A tyrosine stands out from a helix of our target, a plasmid stabilization protein from Hyphomicrobiales, and both chains of an antibody Fv meet around it. The structures and binding effects we will discuss are all computed predictions, not measurements.

Here is the target: MTKAIVYSSRAREDVLDIWYWIAKNSGLSTADKIIEQIENRISRLADHPEMGPARPDIAETARMLVVERWLVLYATDGDAVRVVRVVDGVVDLRRVGWDV

And here is our starting design: VH: EVQLVESGGGLVQPGGSLRLSCAASGFTISSYIMNWVRQAPGKGLEWVGEIRKYNDIPTTHYAESVKGRFTISRDDSKNSLYLQMNSLKTEDTAVYYCARVPSGASDSDDPDANKAPWGQGTTVTVSS VL: DIVMTQTPLSLSVTPGQPASISCKSSQSLLLFGIMNILNWVLQKPGQSPQRLIYEASIRDSGVPDRFSGSGSGTDFTLKISRVEAEDVGVYYCMQVLFGLTFGQGTKLEIK

This is the structural model for those sequences.
Amino acid sequence: MTKAIVYSSRAREDVLDIWYWIAKNSGLSTADKIIEQIENRISRLADHPEMGPARPDIAETARMLVVERWLVLYATDGDAVRVVRVVDGVVDLRRVGWDV
Amino acid sequence: EVQLVESGGGLVQPGGSLRLSCAASGFTISSYIMNWVRQAPGKGLEWVGEIRKYNDIPTTHYAESVKGRFTISRDDSKNSLYLQMNSLKTEDTAVYYCARVPSGASDSDDPDANKAPWGQGTTVTVSS
Amino acid sequence: DIVMTQTPLSLSVTPGQPASISCKSSQSLLLFGIMNILNWVLQKPGQSPQRLIYEASIRDSGVPDRFSGSGSGTDFTLKISRVEAEDVGVYYCMQVLFGLTFGQGTKLEIK
Repeated sequence: MTKAIVYSSRAREDVLDIWYWIAKNSGLSTADKIIEQIENRISRLADHPEMGPARPDIAETARMLVVERWLVLYATDGDAVRVVRVVDGVVDLRRVGWDV
Repeated sequence: EVQLVESGGGLVQPGGSLRLSCAASGFTISSYIMNWVRQAPGKGLEWVGEIRKYNDIPTTHYAESVKGRFTISRDDSKNSLYLQMNSLKTEDTAVYYCARVPSGASDSDDPDANKAPWGQGTTVTVSS
Repeated sequence: DIVMTQTPLSLSVTPGQPASISCKSSQSLLLFGIMNILNWVLQKPGQSPQRLIYEASIRDSGVPDRFSGSGSGTDFTLKISRVEAEDVGVYYCMQVLFGLTFGQGTKLEIK
């Protein structure tokens, strides 16, 4: 059954921060393309919520999808896939907040 | 209550320097993206620059009209934002505002995180 | 740079009548297919700017429901269903996707 994709407030801010950083360093066109790639991979979680391996070290319900250098932290809950964070792969995951 | 108070404006000669301050109260300034915006007499709002973080590294960005002459900094111990203005021109004459970008998730204990406060402004006049 | 273009630049409105302000951006402000990163700001005479609308259509706390925002992508509209004397000022659209860029402003006056 296809699940809905829901973004947390922090995940929305994470995406804005990533887009902005890429736009400043590589240009607007590149930023748009990379964000589209991340969005396309996240959208596949609607049909395949188990694509990302479980990460109980982050949180009991946490899963992680790797998209190039970016890490999508999410959980599945009933009818939804909840995108909790989208972070740069160089970030110390022990310091990433989990706020569903 | 969330507040921003600008200070340090005044009259300065072309080529001179001036440092503006923005004191924040009711929130931790380092947790938010902060902006400087100016308004020349009788004109619209013009973005000057910003300070934000990416991967815990503070970064600044500037409008082309001020790049190389203006520097934004922050002092976390004083909860204050600064705008250092060098090589001032008559075109820099304006009221200068600091403004906070709201955040939906930067502090779950902050009931005011979605507020977008502006200060009352401080006037800079660049004239011979 | 993202350019914001407002029309009209000036409005003179009879009290109780509607007003409409258009804002166009040079680039889509729709992120992730779901977020329009566009605000409307009012500067009343002698005052600092204050936010009215965020994410294109969400009214800020304390903003009367006669104000409404709509649009997506590159085309946005602010409507005031019935203009009152207290609505006088300059209205700016601003994009918050890439820095802050303002439209030219629309001065609203009562005739």

Numbering is sequential along each chain. Binder residues carry VH or VL; all others, like that tyrosine, Y20, are the target's. Each variant is built on and compared with the best design so far, the parent.

We begin with VH Y54L, and the predicted verdict is a loss. This CDR-H2 tyrosine rests against D17, I18 and W21 and hydrogen-bonds to D88. Leucine lacks both ring and hydroxyl, which may matter, but the variant has no reliable modelled pose to confirm that.

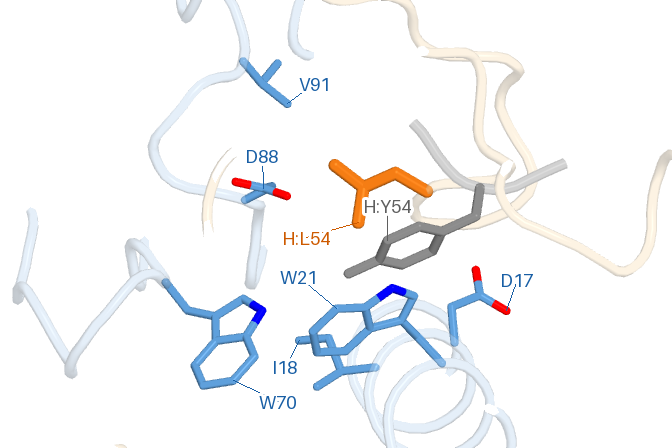
VH Y54L, with the old side chain gray, the new one orange, and target residues including D17, W21 and D88 blue. In every panel, a dashed line is a polar contact in that particular model; some don't hold up in repeat predictions, and the text doesn't count them.

Assuming the binder acquires VL F32N, we expect a less stable complex. The CDR-L1 phenylalanine lies against Y7, V15, I35, E39 and I42. A small polar amide probably suits this largely hydrophobic patch poorly, though its placement is uncertain.

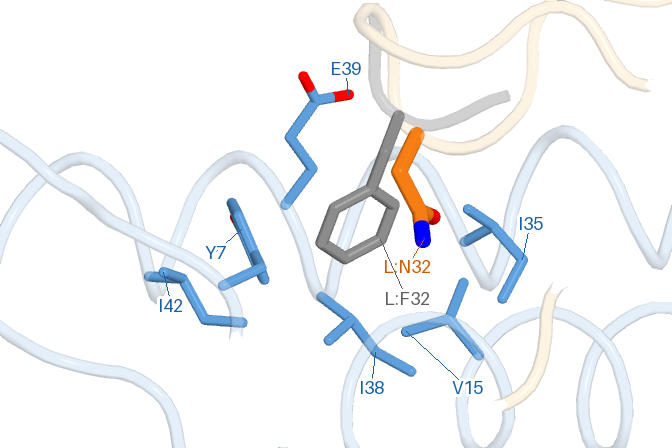
VL F32N, overlaid on the parent's pose near Y7, V15, I35 and I42.

Next comes VH Y54M with VL E55D, predicted to be destabilizing. Methionine cannot replace the hydroxyl that bonds to D88, and aspartate shortens the side chain forming a salt bridge with R12. Either could hurt; the new contacts are unresolved.

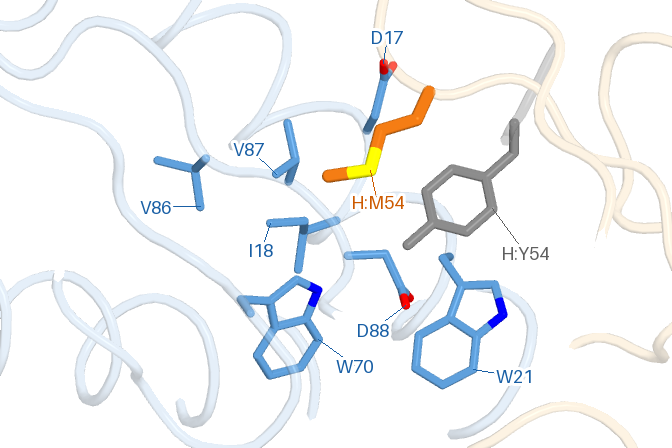
VH Y54M beside D17, I18, W21 and D88.

With VH R52W and VL F32P, the binder is predicted to grip the target worse. The arginine pairs with D17 and leans on Y20, and tryptophan gives up its charge. Proline removes the phenylalanine ring and constrains the loop. Without a dependable structure, both explanations stay tentative.

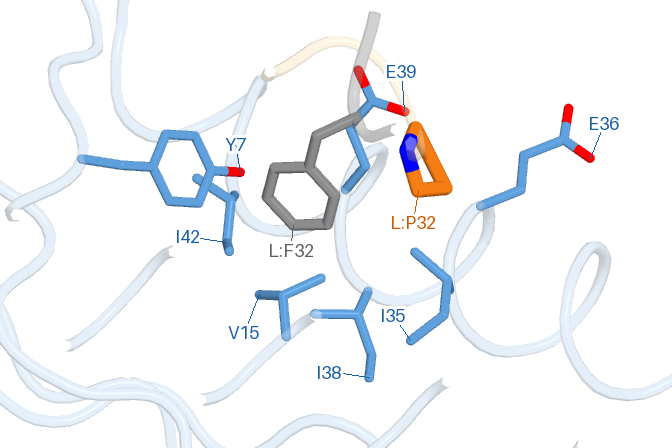
VL F32P near Y7, V15, I35 and E39.

In our computational screen, VL F32H is predicted to weaken binding. Histidine keeps a ring, but a smaller, more polar one. We cannot place it confidently, yet the result again suggests that the patch around V15 and I35 prefers a hydrophobic partner.

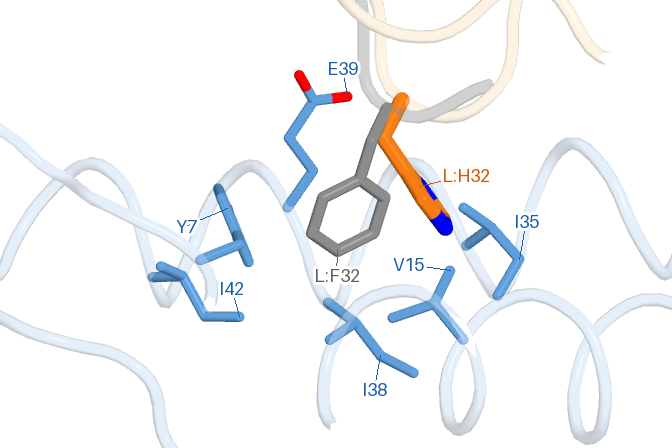
VL F32H, overlaid on the parent's pose beside Y7, V15 and I35.

There is reason to expect that VH R52S with VL F98I makes binding weaker. Serine cannot form the salt bridge to D17, and isoleucine replaces a CDR-L3 ring lying among W19, Y20, A23, K24 and L28. Lost charge and poorer packing are both plausible, but the pose is uncertain. Our parent is still the starting design.

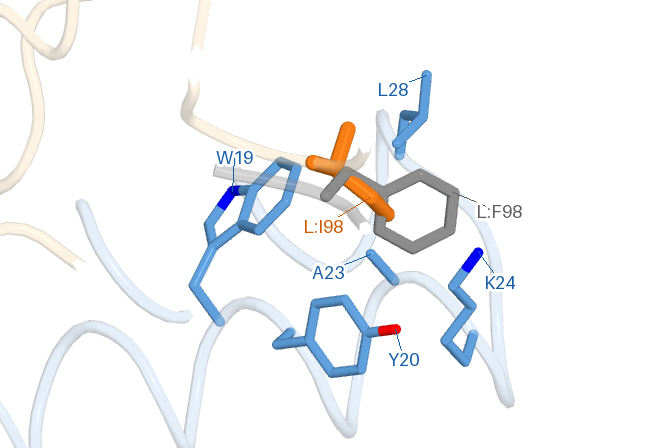
VL F98I among W19, Y20, A23, K24 and L28.

Now take VH G104V with VL F98Y. The predicted verdict is a large gain. In CDR-H3, glycine offers E13 a backbone hydrogen bond, whereas valine lays a side chain against it. The tyrosine keeps the phenylalanine's neighbours. Elsewhere, VH D107 gains packing and hydrogen bonds with S9, while VH S103 loses its bond to E13 and VL E55 its bridge to R12. Valine may settle the loop more favorably, but we cannot divide the credit. Both edits go forward.

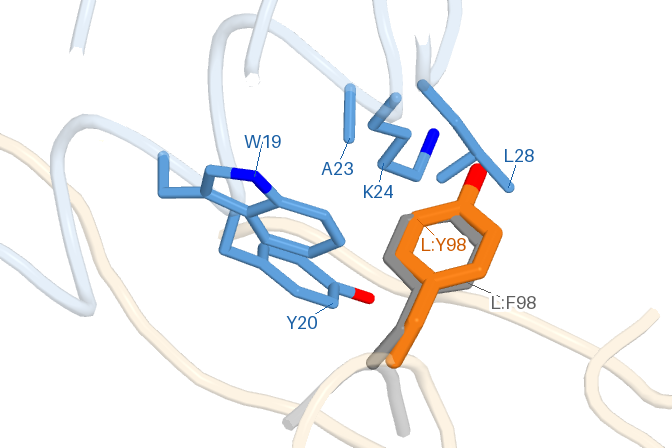
VL F98Y surrounded by W19, Y20, A23, K24 and L28.

If this new parent acquires VL Q27S, the modelled complex is about as stable as before. Glutamine and serine both merely brush L28, so little seems to be at stake. We keep the glutamine.

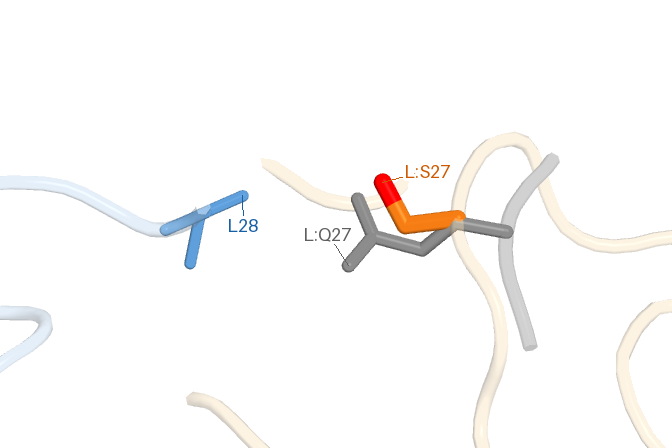
VL Q27S next to L28.

The next variant combines VL F32L and VL G99D, and is predicted to stabilize binding. Leucine covers less of the patch than phenylalanine, but stays hydrophobic and holds Y7 and V15. Where glycine only grazes Y20, aspartate hydrogen-bonds to it and forms a salt bridge with K24. VL Q27 also settles against L28, and VL L31 against I35. The new polar contacts may outweigh the reduced packing, although neither edit is tested alone. This becomes the parent.

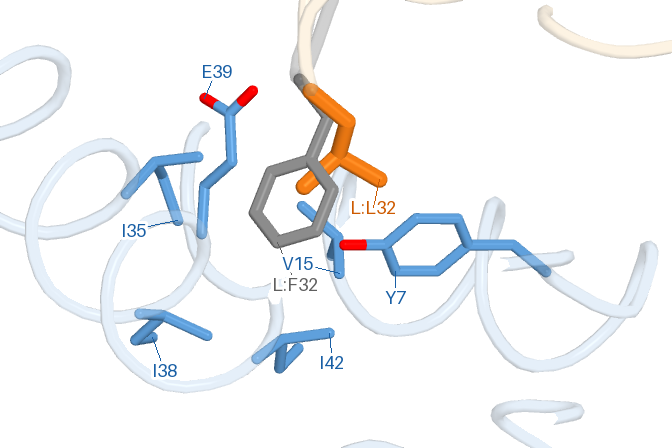
VL F32L facing Y7, V15, I35 and E39.

With VH S103R, we expect the binder to grip the target better. Serine hardly reaches L16; arginine lies along it and forms a salt bridge with D17. A long, positively tipped side chain seems well suited to a leucine beside an acid. Meanwhile VH N55 picks up V91, and VL L31 lets go of V15 and L16. Here a single edit earns the credit, and we carry it forward.

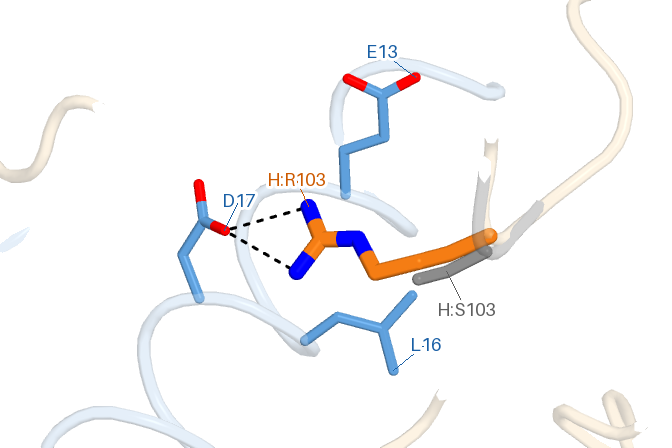
VH S103R alongside E13, L16 and D17.

Our screen predicts that VH R103L with VL D99P weakens binding greatly. Leucine still touches L16 and proline still touches Y20, but the salt bridges to D17 and K24 vanish, along with the aspartate's hydrogen bond to Y20. VL Q27 also loses its packing against L28. Nonpolar contact alone apparently cannot replace those charged partners, so the parent stays.

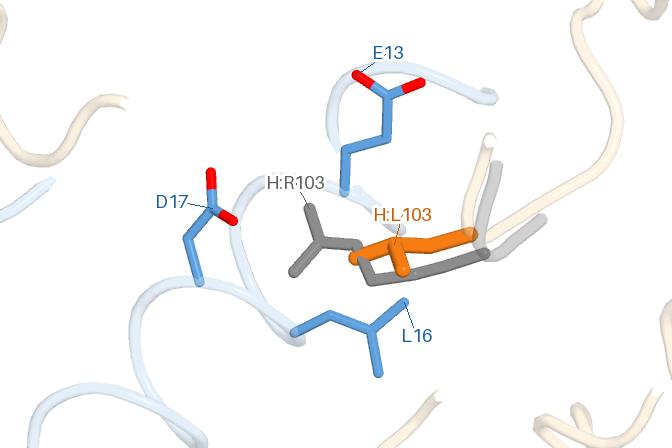
VH R103L near E13, L16 and D17.

There is reason to expect that VL L31I with VL I34L makes binding neither stronger nor weaker. VL residue 31 keeps W19 and trades I35 for L16, while VL residue 34 stays against Y7. Similar hydrophobic side chains seem to do similar work here. We adopt neither edit.

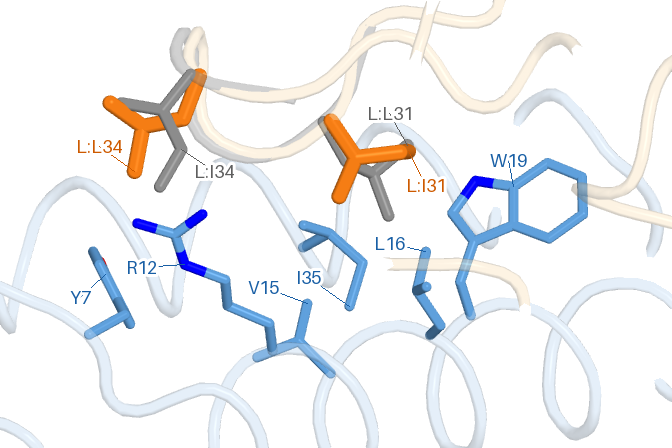
VL L31I and VL I34L with Y7, L16, W19 and I35.

For VL Q27I, the predicted verdict is neutral. In the current parent, glutamine rests on L28 and hydrogen-bonds to D32; isoleucine only skims W19 and L28. Those glutamine contacts appear to contribute little, and the parent is unchanged.

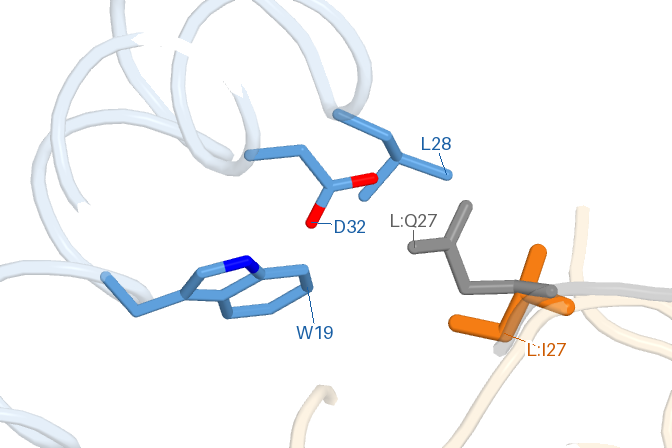
VL Q27I beside W19, L28 and D32.

Assuming the binder acquires VH Y54V and VL I34F, we expect a complex about as stable as before. Valine gives up the tyrosine's contacts with D17 and W21, and VH N55 leaves V91. Phenylalanine keeps Y7 and adds R12, while the VL G33 backbone gains a hydrogen bond to E39. Gains may offset losses, or the tyrosine may matter less in this parent, where it no longer bonds to D88. Neither edit goes forward.

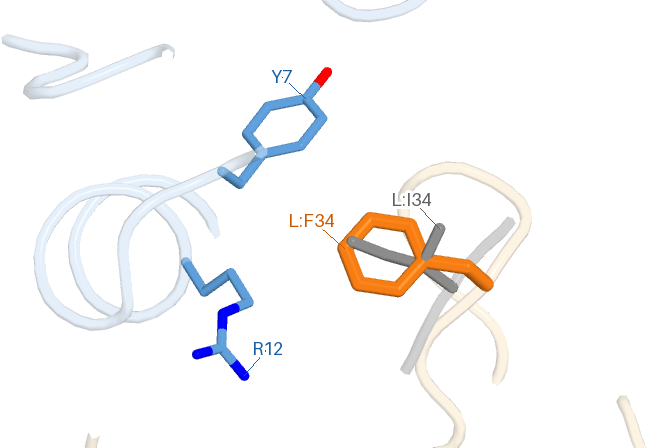
VL I34F next to Y7 and R12.

Then we have VH A113E, computed to be neutral for binding. Neither alanine nor glutamate makes lasting contact with the target. A salt bridge appears between VH D107 and R12 without evident benefit, and we keep the parent.

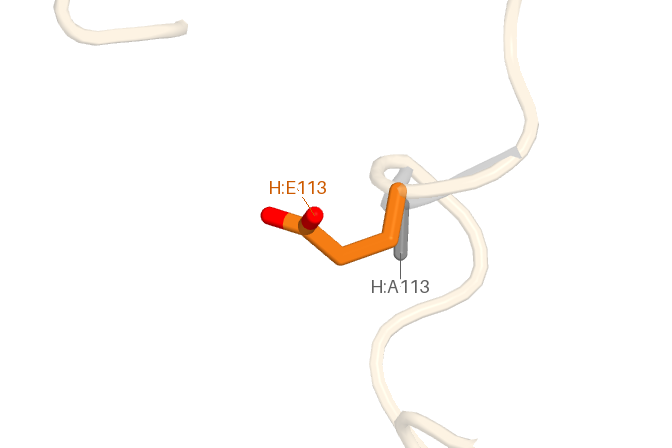
VH A113E, with no target residue close enough to show.

With VH R52M and VH R103Y, the binder is predicted to grip the target far worse. Methionine preserves packing against Y20, and tyrosine against L16, but both salt bridges to D17 disappear. Extra packing by VH E50 on Y20 and VL L31 on L16 does not compensate. Depriving D17 of its positive partners is the likely cause, though we cannot say which arginine matters more.

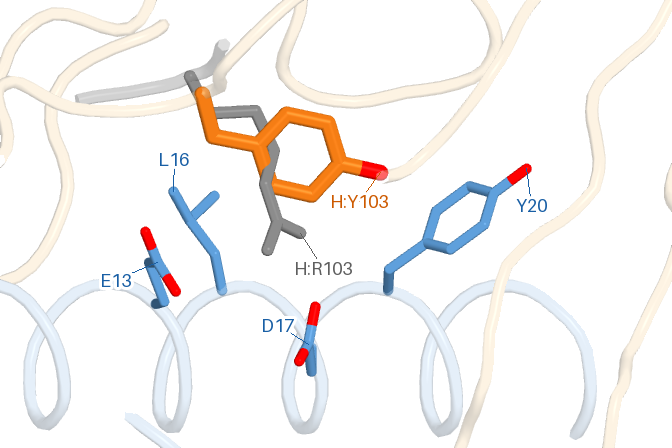
VH R103Y near E13, L16, D17 and Y20.

Our best design therefore carries VH S103R, VH G104V, VL F32L, VL F98Y and VL G99D. Its interface is confidently modelled, and it is predicted to bind far better than the start.

Here is its sequence: VH: EVQLVESGGGLVQPGGSLRLSCAASGFTISSYIMNWVRQAPGKGLEWVGEIRKYNDIPTTHYAESVKGRFTISRDDSKNSLYLQMNSLKTEDTAVYYCARVPRVASDSDDPDANKAPWGQGTTVTVSS VL: DIVMTQTPLSLSVTPGQPASISCKSSQSLLLLGIMNILNWVLQKPGQSPQRLIYEASIRDSGVPDRFSGSGSGTDFTLKISRVEAEDVGVYYCMQVLYDLTFGQGTKLEIK

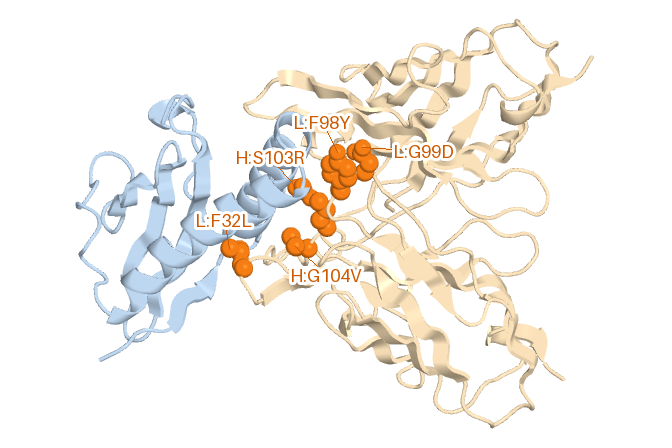
The whole final complex, with the target pale blue, the binder pale orange, and side chains that differ from the start as orange spheres.

So what does this target want? The predictions favor matched charges around a hydrophobic helical surface: arginines at VH 52 and VH 103 for D17, and aspartate at VL 99 for Y20 and K24. They favor an aromatic ring at VL 98 against W19 and Y20, valine at VH 104 against E13 and L16, and a hydrophobic side chain such as leucine or phenylalanine at VL 32 for Y7 and V15. Of the retained edits, only the VH 103 arginine is tested alone.

VL 27 and VH 113 look permissive, and VL 31 and VL 34 accept hydrophobic swaps. The predictions counsel against polar side chains at VL 32, against replacing the VH 54 tyrosine casually, and above all against trading the salt bridges to D17 and K24 for packing alone.